# Side-chain choices in an antibody Fv designed against HlyU

The target is the transcriptional activator HlyU from Alphaproteobacteria, and the sequence used here may be a single domain of it.

Target sequence: MSLFAKLFGGKSKPDATPKPESKPELYAADFRIFVEPIKEANGYRVAARIEKDIDGVTKTHMMIRADTMSSEDDARVASLHKAQVFIDQMGDGIFG

The site has two main parts. A strand, H61 to I64, runs into a loop carrying R65, A66, D67 and M69. A helical face presents the nonpolar V85, F86 and M90 among the polar H81, K82, Q84, D88 and Q89.

The binder is an antibody Fv of 225 residues.

Starting design: VH: QITLKESGPTLVKPTQTLTLTCTFSGFSRSIDGTAESWIRQPPGKALEWLASINWNDNIFYNPSLKSRLTVTKDTSKNQVVLTMTNMDPVDTATYYCAREEDDPFAYWGQGTLVTVSS VL: DIQMTQSPSSLSTSVGDRVTITCRASQDIRYLLAWYQQKPGKAPKLLIYDADILASGVASRFSGSGSGTDFTFTISSLQPEDVATYFCQQSYKFPFTFGQGTKLEIK

Predicted starting complex, target first:
């Protein structure tokens, strides 16, 4: 509910929010976000694979968070959002 | 359960270097987005974030204080250490360590008051 | 740096009243806003994170809302134990920054 409200400015949750497929979401200059929540016994773990080409090499970070969601749709939305914030904060530093 | 405790001197003189240690226990398994942070609060004033060290050992400093701050981590002792150079009476504050795990600062130490005076 | 401006700076009201505190960010912080309660001599206690999510163990009379730059914290029915100072904080960009606080008292 709350995460959904953040993405839609406090409006009612739409059940039909489009979901990213295995194709990446482009974000900021040259980051690619592959939204890949992890199916677990109790729901879906917030997770994404983040890539960027730096000096001709593809750098990859596997973002795996503590949060889980009961709905795959909610987990996908949360995964994309957390990845975007992570990139905003860390930039290329996410590749360590 | 996660706990944090600050330790170090409570009185320093102007120009001295402050060293504070945060000792933590009940440490959760390492996950993305976790960090240990130093935050201070001058008496009667707002909280001021000083520095963070994340799970990936990247360190972020408040730009207004960066030249005076150093953070190091000793994982064998479950410690994060703050060093702050050239202390001044305006740096008198309660110094907190805090931890972030997908929440903002969900776990706080009790804080330690550091008084800077001659 | 992103400045966080709270309103009001202090508030005195009665048990059972609805309390509203606002926080404005100088830049868009999406929804990455937290609310803390601090009692004298104590560390801050997290109440609300991500603008509207109650932290574990926090009473349901506390709530938050907002996104972007304008955020609201509400106590639906003030209790005596809610006397404290309340702070907002953004965690979108470094340096993380806090509001100046709102002192809440009971008449």

Binder residues are labelled VH or VL and numbered sequentially along each chain, not by an antibody scheme. Residues without a chain label belong to the target. Each mutant is made from, and compared with, the best design so far, called the template. All structures and binding changes described here are predictions of a computational model, not observations.

## 1. VH I31Y and VL Y31F

VH I31, in CDR-H1, rests against target A66, while VL Y31, in CDR-L1, lies against K6 and H81. One position acquires an aromatic ring and the other gives up a hydroxyl.

The pair brings a predicted gain and becomes the template. VH Y31 spreads over R45, I64, R65 and A66, and VL F31 meets H81 and V85. Nearby, VH D32 adds a backbone hydrogen bond to R65 and contact with F86. Broader packing is a plausible reason, though neither substitution can take the credit alone.

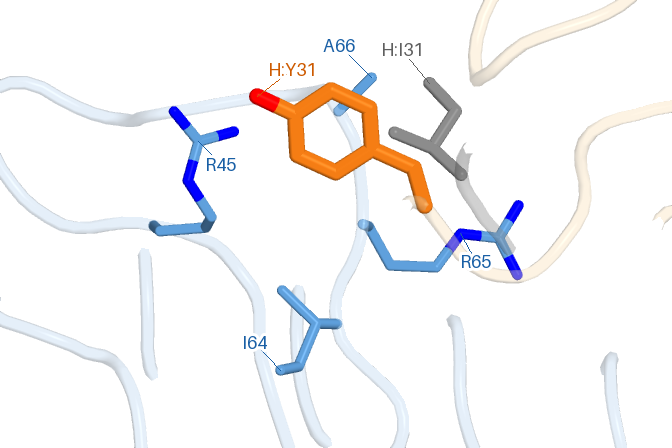
VH I31Y is shown with the old side chain in gray, the new one in orange, and target R45, I64, R65 and A66 in blue. Dashes in these pictures mark polar contacts in a single prediction; the description keeps to bonds found in a majority of the models.

## 2. VL R30Y

VL R30, in CDR-L1, hydrogen-bonds to Q84, lies along V85 and forms a salt bridge with D88.

Tyrosine here is predicted to be deleterious, so the template stands. The ring finds no lasting partner, VL F31 loses V85, and VH D102 loses its hydrogen bond to the A66 backbone. Arginine probably suits this helix because its long stem can cover a nonpolar patch while its positive tip reaches an acid.

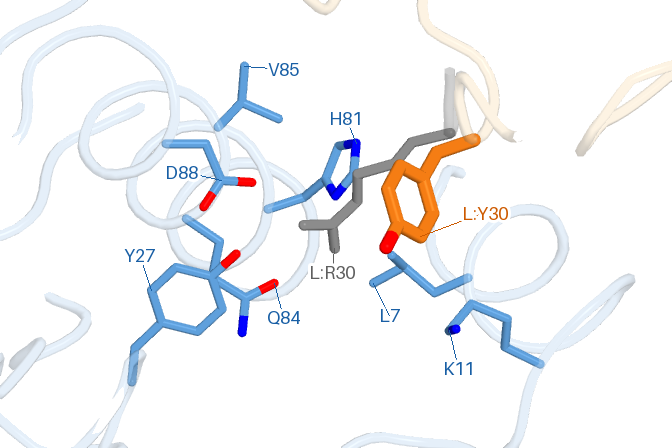
VL R30Y is shown with target residues including Y27, Q84, V85 and D88.

## 3. VH Y31S and VH N56Y

VH Y31 covers R45, I64, R65 and A66, whereas VH N56, in CDR-H2, only grazes G93 and G96.

The result is a predicted loss, and neither substitution is kept. VH Y56 packs against H61 and hydrogen-bonds to it, but VH S31 retains only R65, and VH D32 loses F86. Removing the broad ring at VH 31 may cost more than the new contact repays, although the two effects are not separated.

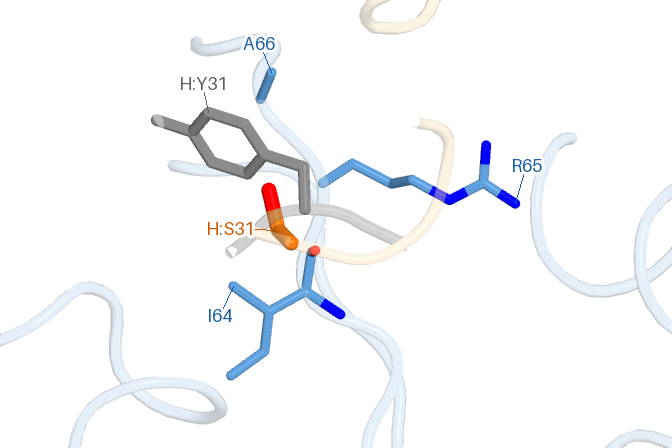
VH Y31S is shown beside target I64, R65 and A66, with the old binder superposed on the new pose.

## 4. VH N56D and VL D52R

VH N56 sits at the margin near G93 and G96, and VL D52, in CDR-L2, has no consistent contact with the target.

Together these charge changes are predicted to be neutral, and the template is unchanged. Neither new side chain settles against the target, which suggests that charges without a close partner matter little here.

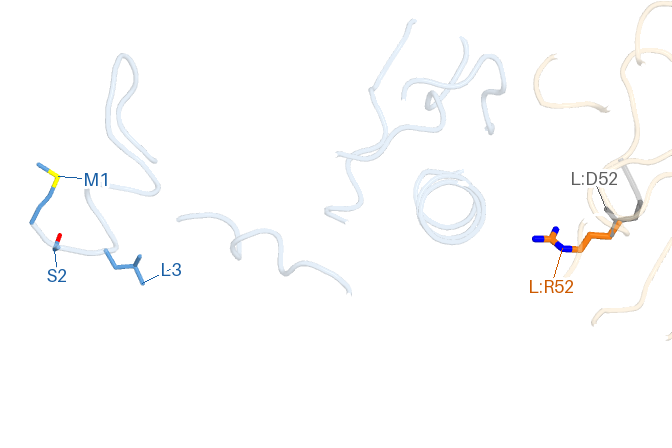
VL D52R is shown with target M1, S2 and L3.

## 5. VL S91Y

VL S91, in CDR-L3, hydrogen-bonds to Q89 through its own backbone.

The substitution is predicted to be harmless but no improvement, so serine stays. VL Y91 makes the same bond and adds nothing. A main-chain contact can survive a change of side chain, which likely explains the tolerance.

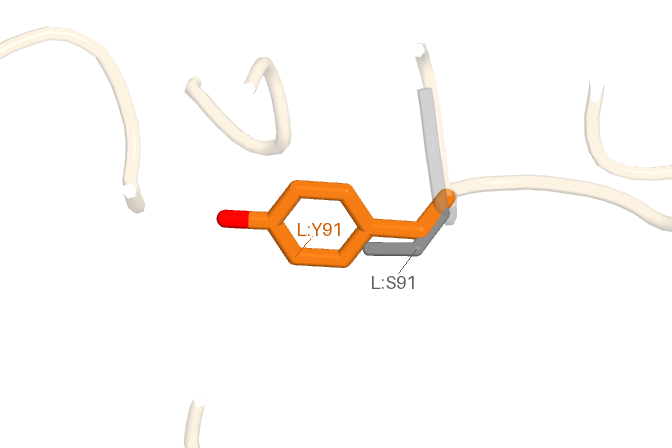
VL S91Y is shown with no target residue near enough to be drawn.

## 6. VL L32V

VL L32, in CDR-L1, packs against V85 on the target helix. Valine is also nonpolar, but shorter and branched closer to the backbone.

This change is predicted to be beneficial and enters the template. VL V32 still touches V85, while VH D102 trades its hydrogen bond to the A66 backbone for packing against that residue. The smaller side chain may fit the helix more comfortably, but the contacts do not clearly explain the gain.

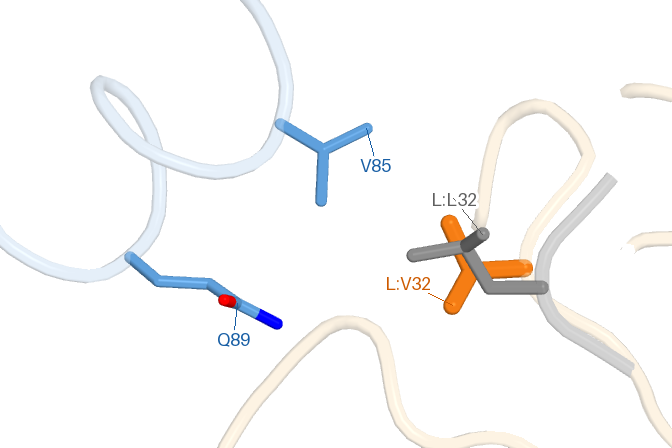
VL L32V is shown beside target V85 and Q89.

## 7. VH D32S

VH D32, in CDR-H1, hydrogen-bonds to H61 and the I64 backbone and packs against M63 and F86. Its own backbone bonds to the main chain of I64 and to R65.

Serine is predicted to be neutral, and the template keeps aspartate. VH S32 preserves the hydrogen bonds and the M63 contact, though not the one with F86. The position appears to need a small hydrogen-bonding group more than a negative charge.

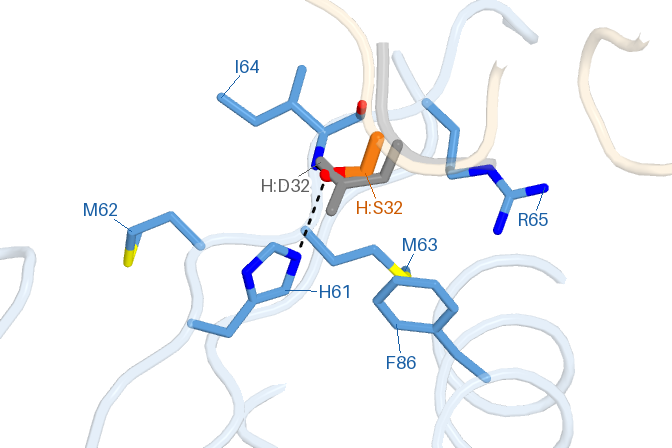
VH D32S is shown with target H61 to R65 and F86.

## 8. VH D32W and VL F31T

VH D32 holds the hydrogen-bond network along H61, I64 and R65, and VL F31 lies against H81 and V85.

A large predicted loss follows, and the mutant is set aside. It cannot be placed reliably on the target, so its contacts are unknown. Tryptophan may be too bulky to sit against the strand, and threonine may cover the helix poorly; either or both could be responsible.

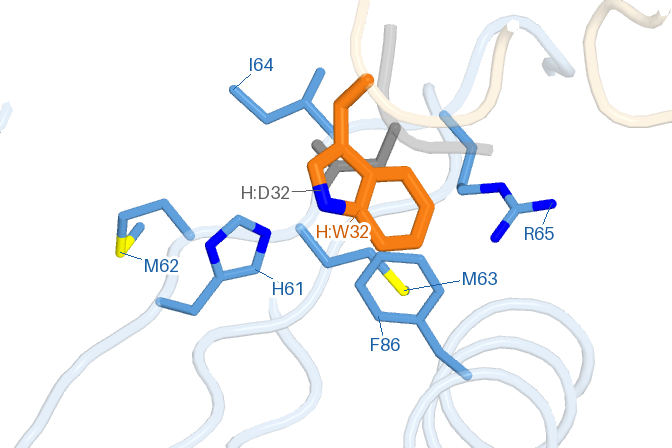
VH D32W is overlaid on the template's pose, beside target H61 to R65 and F86.

## 9. VH D32S and VL I53K

VH D32 is bonded to H61, I64 and R65 as before, while VL I53, in CDR-L2, only brushes M69.

The combination is predicted to be helpful, and both substitutions are carried forward. VH S32 keeps all the contacts of aspartate, VL K53 packs against M69, and VH W55 picks up H61. Since serine alone is neutral on the same template in mutant 7, the gain probably comes from lysine or from the pairing. The long hydrocarbon stem of lysine may reach the methionine more easily than isoleucine does.

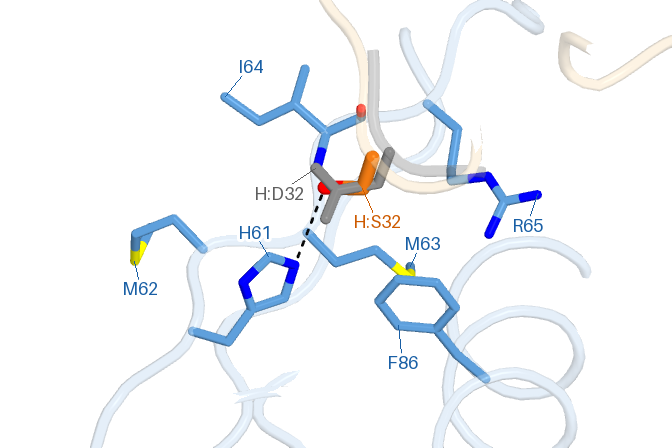
VH D32S is shown against target H61, M62, M63, I64, R65 and F86.

## 10. VH D102W and VL D50E

VH D102, in CDR-H3, lies against R65 and D67, forms a salt bridge with R65, and hydrogen-bonds to the backbone of A66 and D67. VL D50, in CDR-L2, pairs with the charge of K82.

This mutant is predicted to be strongly deleterious and is dropped. VL E50 keeps the salt bridge, but VH W102 manages only a backbone hydrogen bond to R65 and packing against D67. The framework residue VL Y49 loses D67, and VL K53 loses M69. The disruption centres on the target loop, which points toward tryptophan without isolating it.

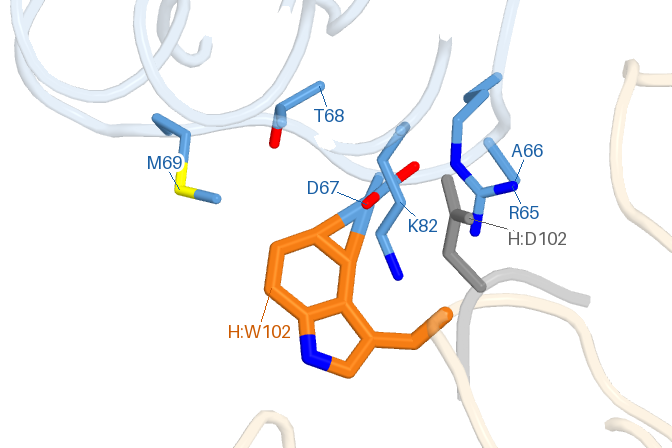
VH D102W is shown with target R65 to M69 and K82.

## 11. VH R29Y and VL V32Y

VH R29, in CDR-H1, makes glancing contact with I64, and VL V32 sits against V85.

The two tyrosines give a large predicted loss, leaving the template as it is. No dependable arrangement of the complex emerges. Crowding at VL 32 would agree with the preference for valine over leucine, but a cost at VH 29 cannot be excluded.

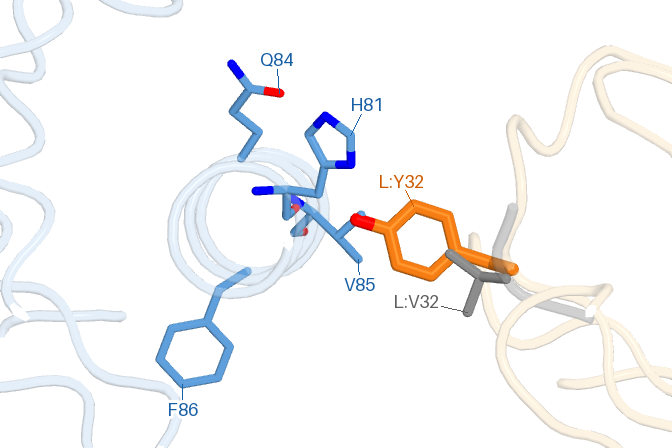
VL V32Y is overlaid on the template's pose, near target H81, Q84, V85 and F86.

## 12. VH P104A

VH P104, in CDR-H3, makes no persistent contact with the target.

Alanine yields a predicted gain and joins the template. It does not engage the target either, and the only added contact is packing of VL D50 against K82. Proline restricts the backbone, so its removal may let CDR-H3 settle differently, but the contacts leave the cause uncertain.

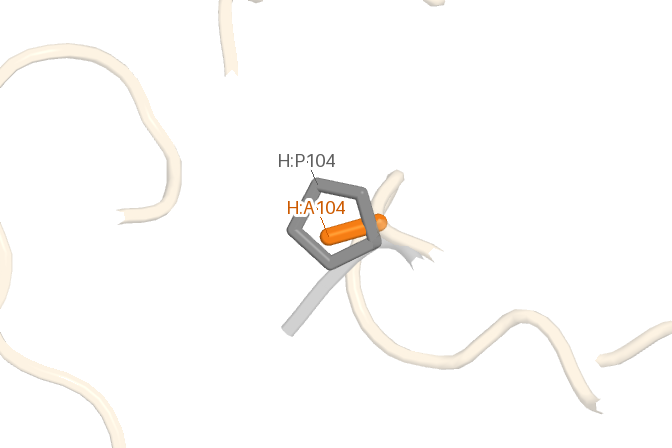
VH P104A is shown with no target residue within drawing range.

## 13. VH D102F and VL R30L

VH D102 now packs against A66 and D67, close to the like charge of D67. It hydrogen-bonds to the D67 backbone and, through its own backbone, to K82. VL R30 engages Y27, Q84, V85 and D88.

The pair is predicted to be very harmful and is not kept. The modelled placement is too uncertain to assign contacts. Both substitutions replace charged, hydrogen-bonding groups with hydrocarbon, so anchors on the loop and the helix may be lost together.

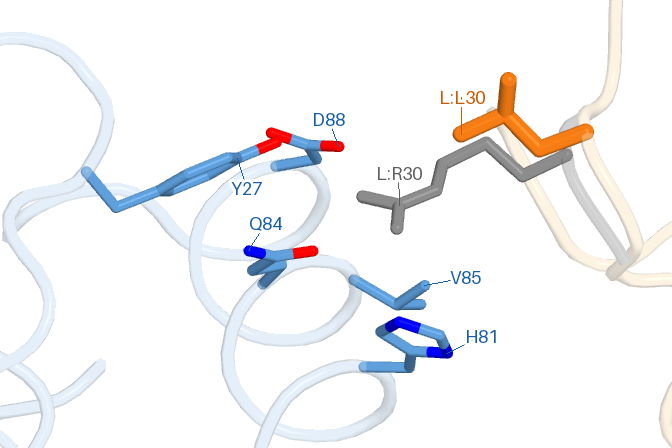
VL R30L is overlaid on the template's pose, with target Y27, H81, Q84, V85 and D88.

## 14. VH S32F

VH S32 hydrogen-bonds to H61, I64 and R65 and nestles against M63 and F86.

Phenylalanine causes a predicted loss, so serine remains. VH F32 merely skims I64 and R65, and the hydrogen bonds are gone. VH W55 also loses F86, and VH D103 loses a salt bridge with R65. The ring probably keeps the two backbones from approaching closely, which also fits the result with tryptophan in mutant 8.

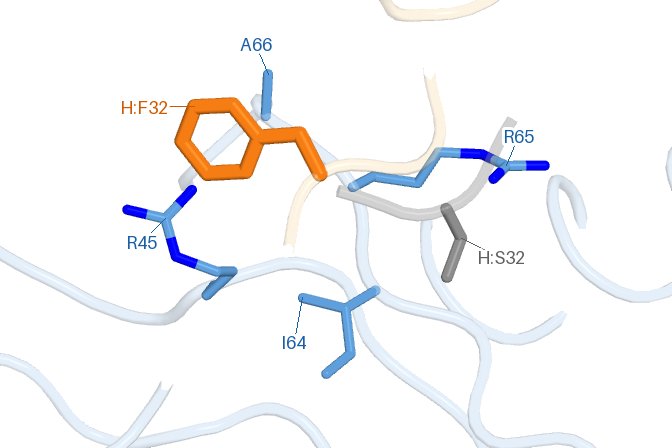
VH S32F is shown near target R45, I64, R65 and A66, with the old binder superposed on the new pose.

## 15. VH N56D

VH N56 lies at the rim of the interface, in faint contact with G93, I94 and G96.

The predicted effect is neutral, and asparagine is retained. VH D56 only grazes M90 and G93. As in mutant 4, this side chain seems too loosely engaged for the added charge to matter.

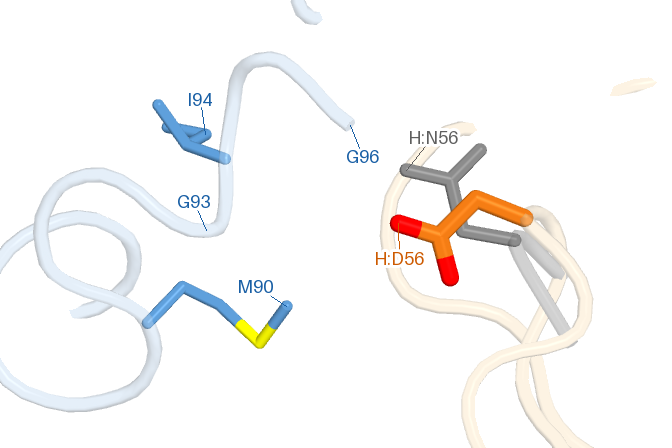
VH N56D is shown with target M90, G93, I94 and G96.

## 16. VL V32D

VL V32 makes a nonpolar contact with V85. Aspartate is similar in size but charged.

The predicted loss is large, and the template keeps valine. VL D32 still touches V85, and VL Y92 gains a backbone hydrogen bond to Q89. However, VH D103 loses its hydrogen bond to Q89, and VL D50 no longer packs against K82. A carboxylate pressed against valine probably gives up water without finding a polar partner, so a contact can persist and still be unfavorable.

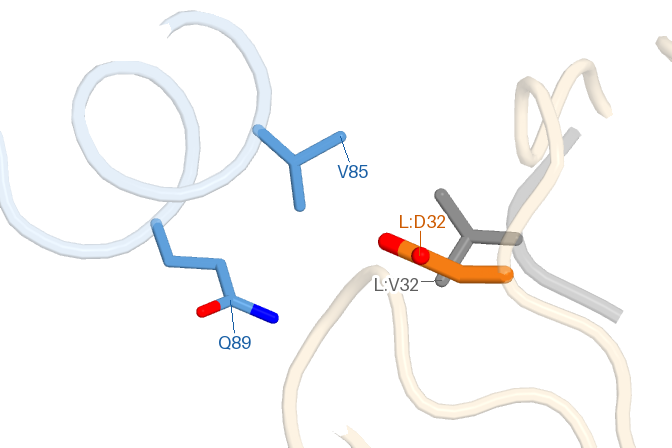
VL V32D is shown beside target V85 and Q89.

## What the target wants from a binder

The best design is mutant 12, which carries VH I31Y, D32S and P104A together with VL Y31F, L32V and I53K. It shows a large predicted gain over the start, and its interface is modelled with confidence.

Final design: VH: QITLKESGPTLVKPTQTLTLTCTFSGFSRSYSGTAESWIRQPPGKALEWLASINWNDNIFYNPSLKSRLTVTKDTSKNQVVLTMTNMDPVDTATYYCAREEDDAFAYWGQGTLVTVSS VL: DIQMTQSPSSLSTSVGDRVTITCRASQDIRFVLAWYQQKPGKAPKLLIYDADKLASGVASRFSGSGSGTDFTFTISSLQPEDVATYFCQQSYKFPFTFGQGTKLEIK

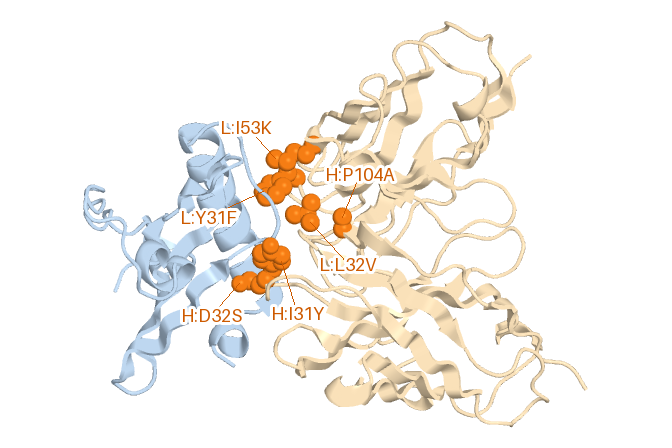
The whole final complex is shown with the target in pale blue, the binder in pale orange, and side chains that differ from the start as orange spheres.

Along the target's strand and loop, the predictions favor a small hydrogen-bonding residue at VH 32, either serine or aspartate. They also favor designs with a broad tyrosine at VH 31 and aspartate at VH 102, though both positions change only alongside others. VH D103 forms salt bridges with R65 and K82, VL D50 also pairs with K82, and lysine at VL 53 reaches M69. Alanine is preferred to proline at VH 104, despite making no steady contact.

On the helical face, the predictions favor arginine at VL 30, opposite D88, and a compact nonpolar residue at VL 32, against V85. Aromatic rings at VL F31, VL Y92, VH W55 and VH F60 complete the modelled packing, although their separate contributions are untested.

The predictions argue against bulky rings at VH 32, a negative charge at VL 32 and loss of the arginine at VL 30. Less certainly, they also disfavor aromatic residues at VH 102 and VL 32.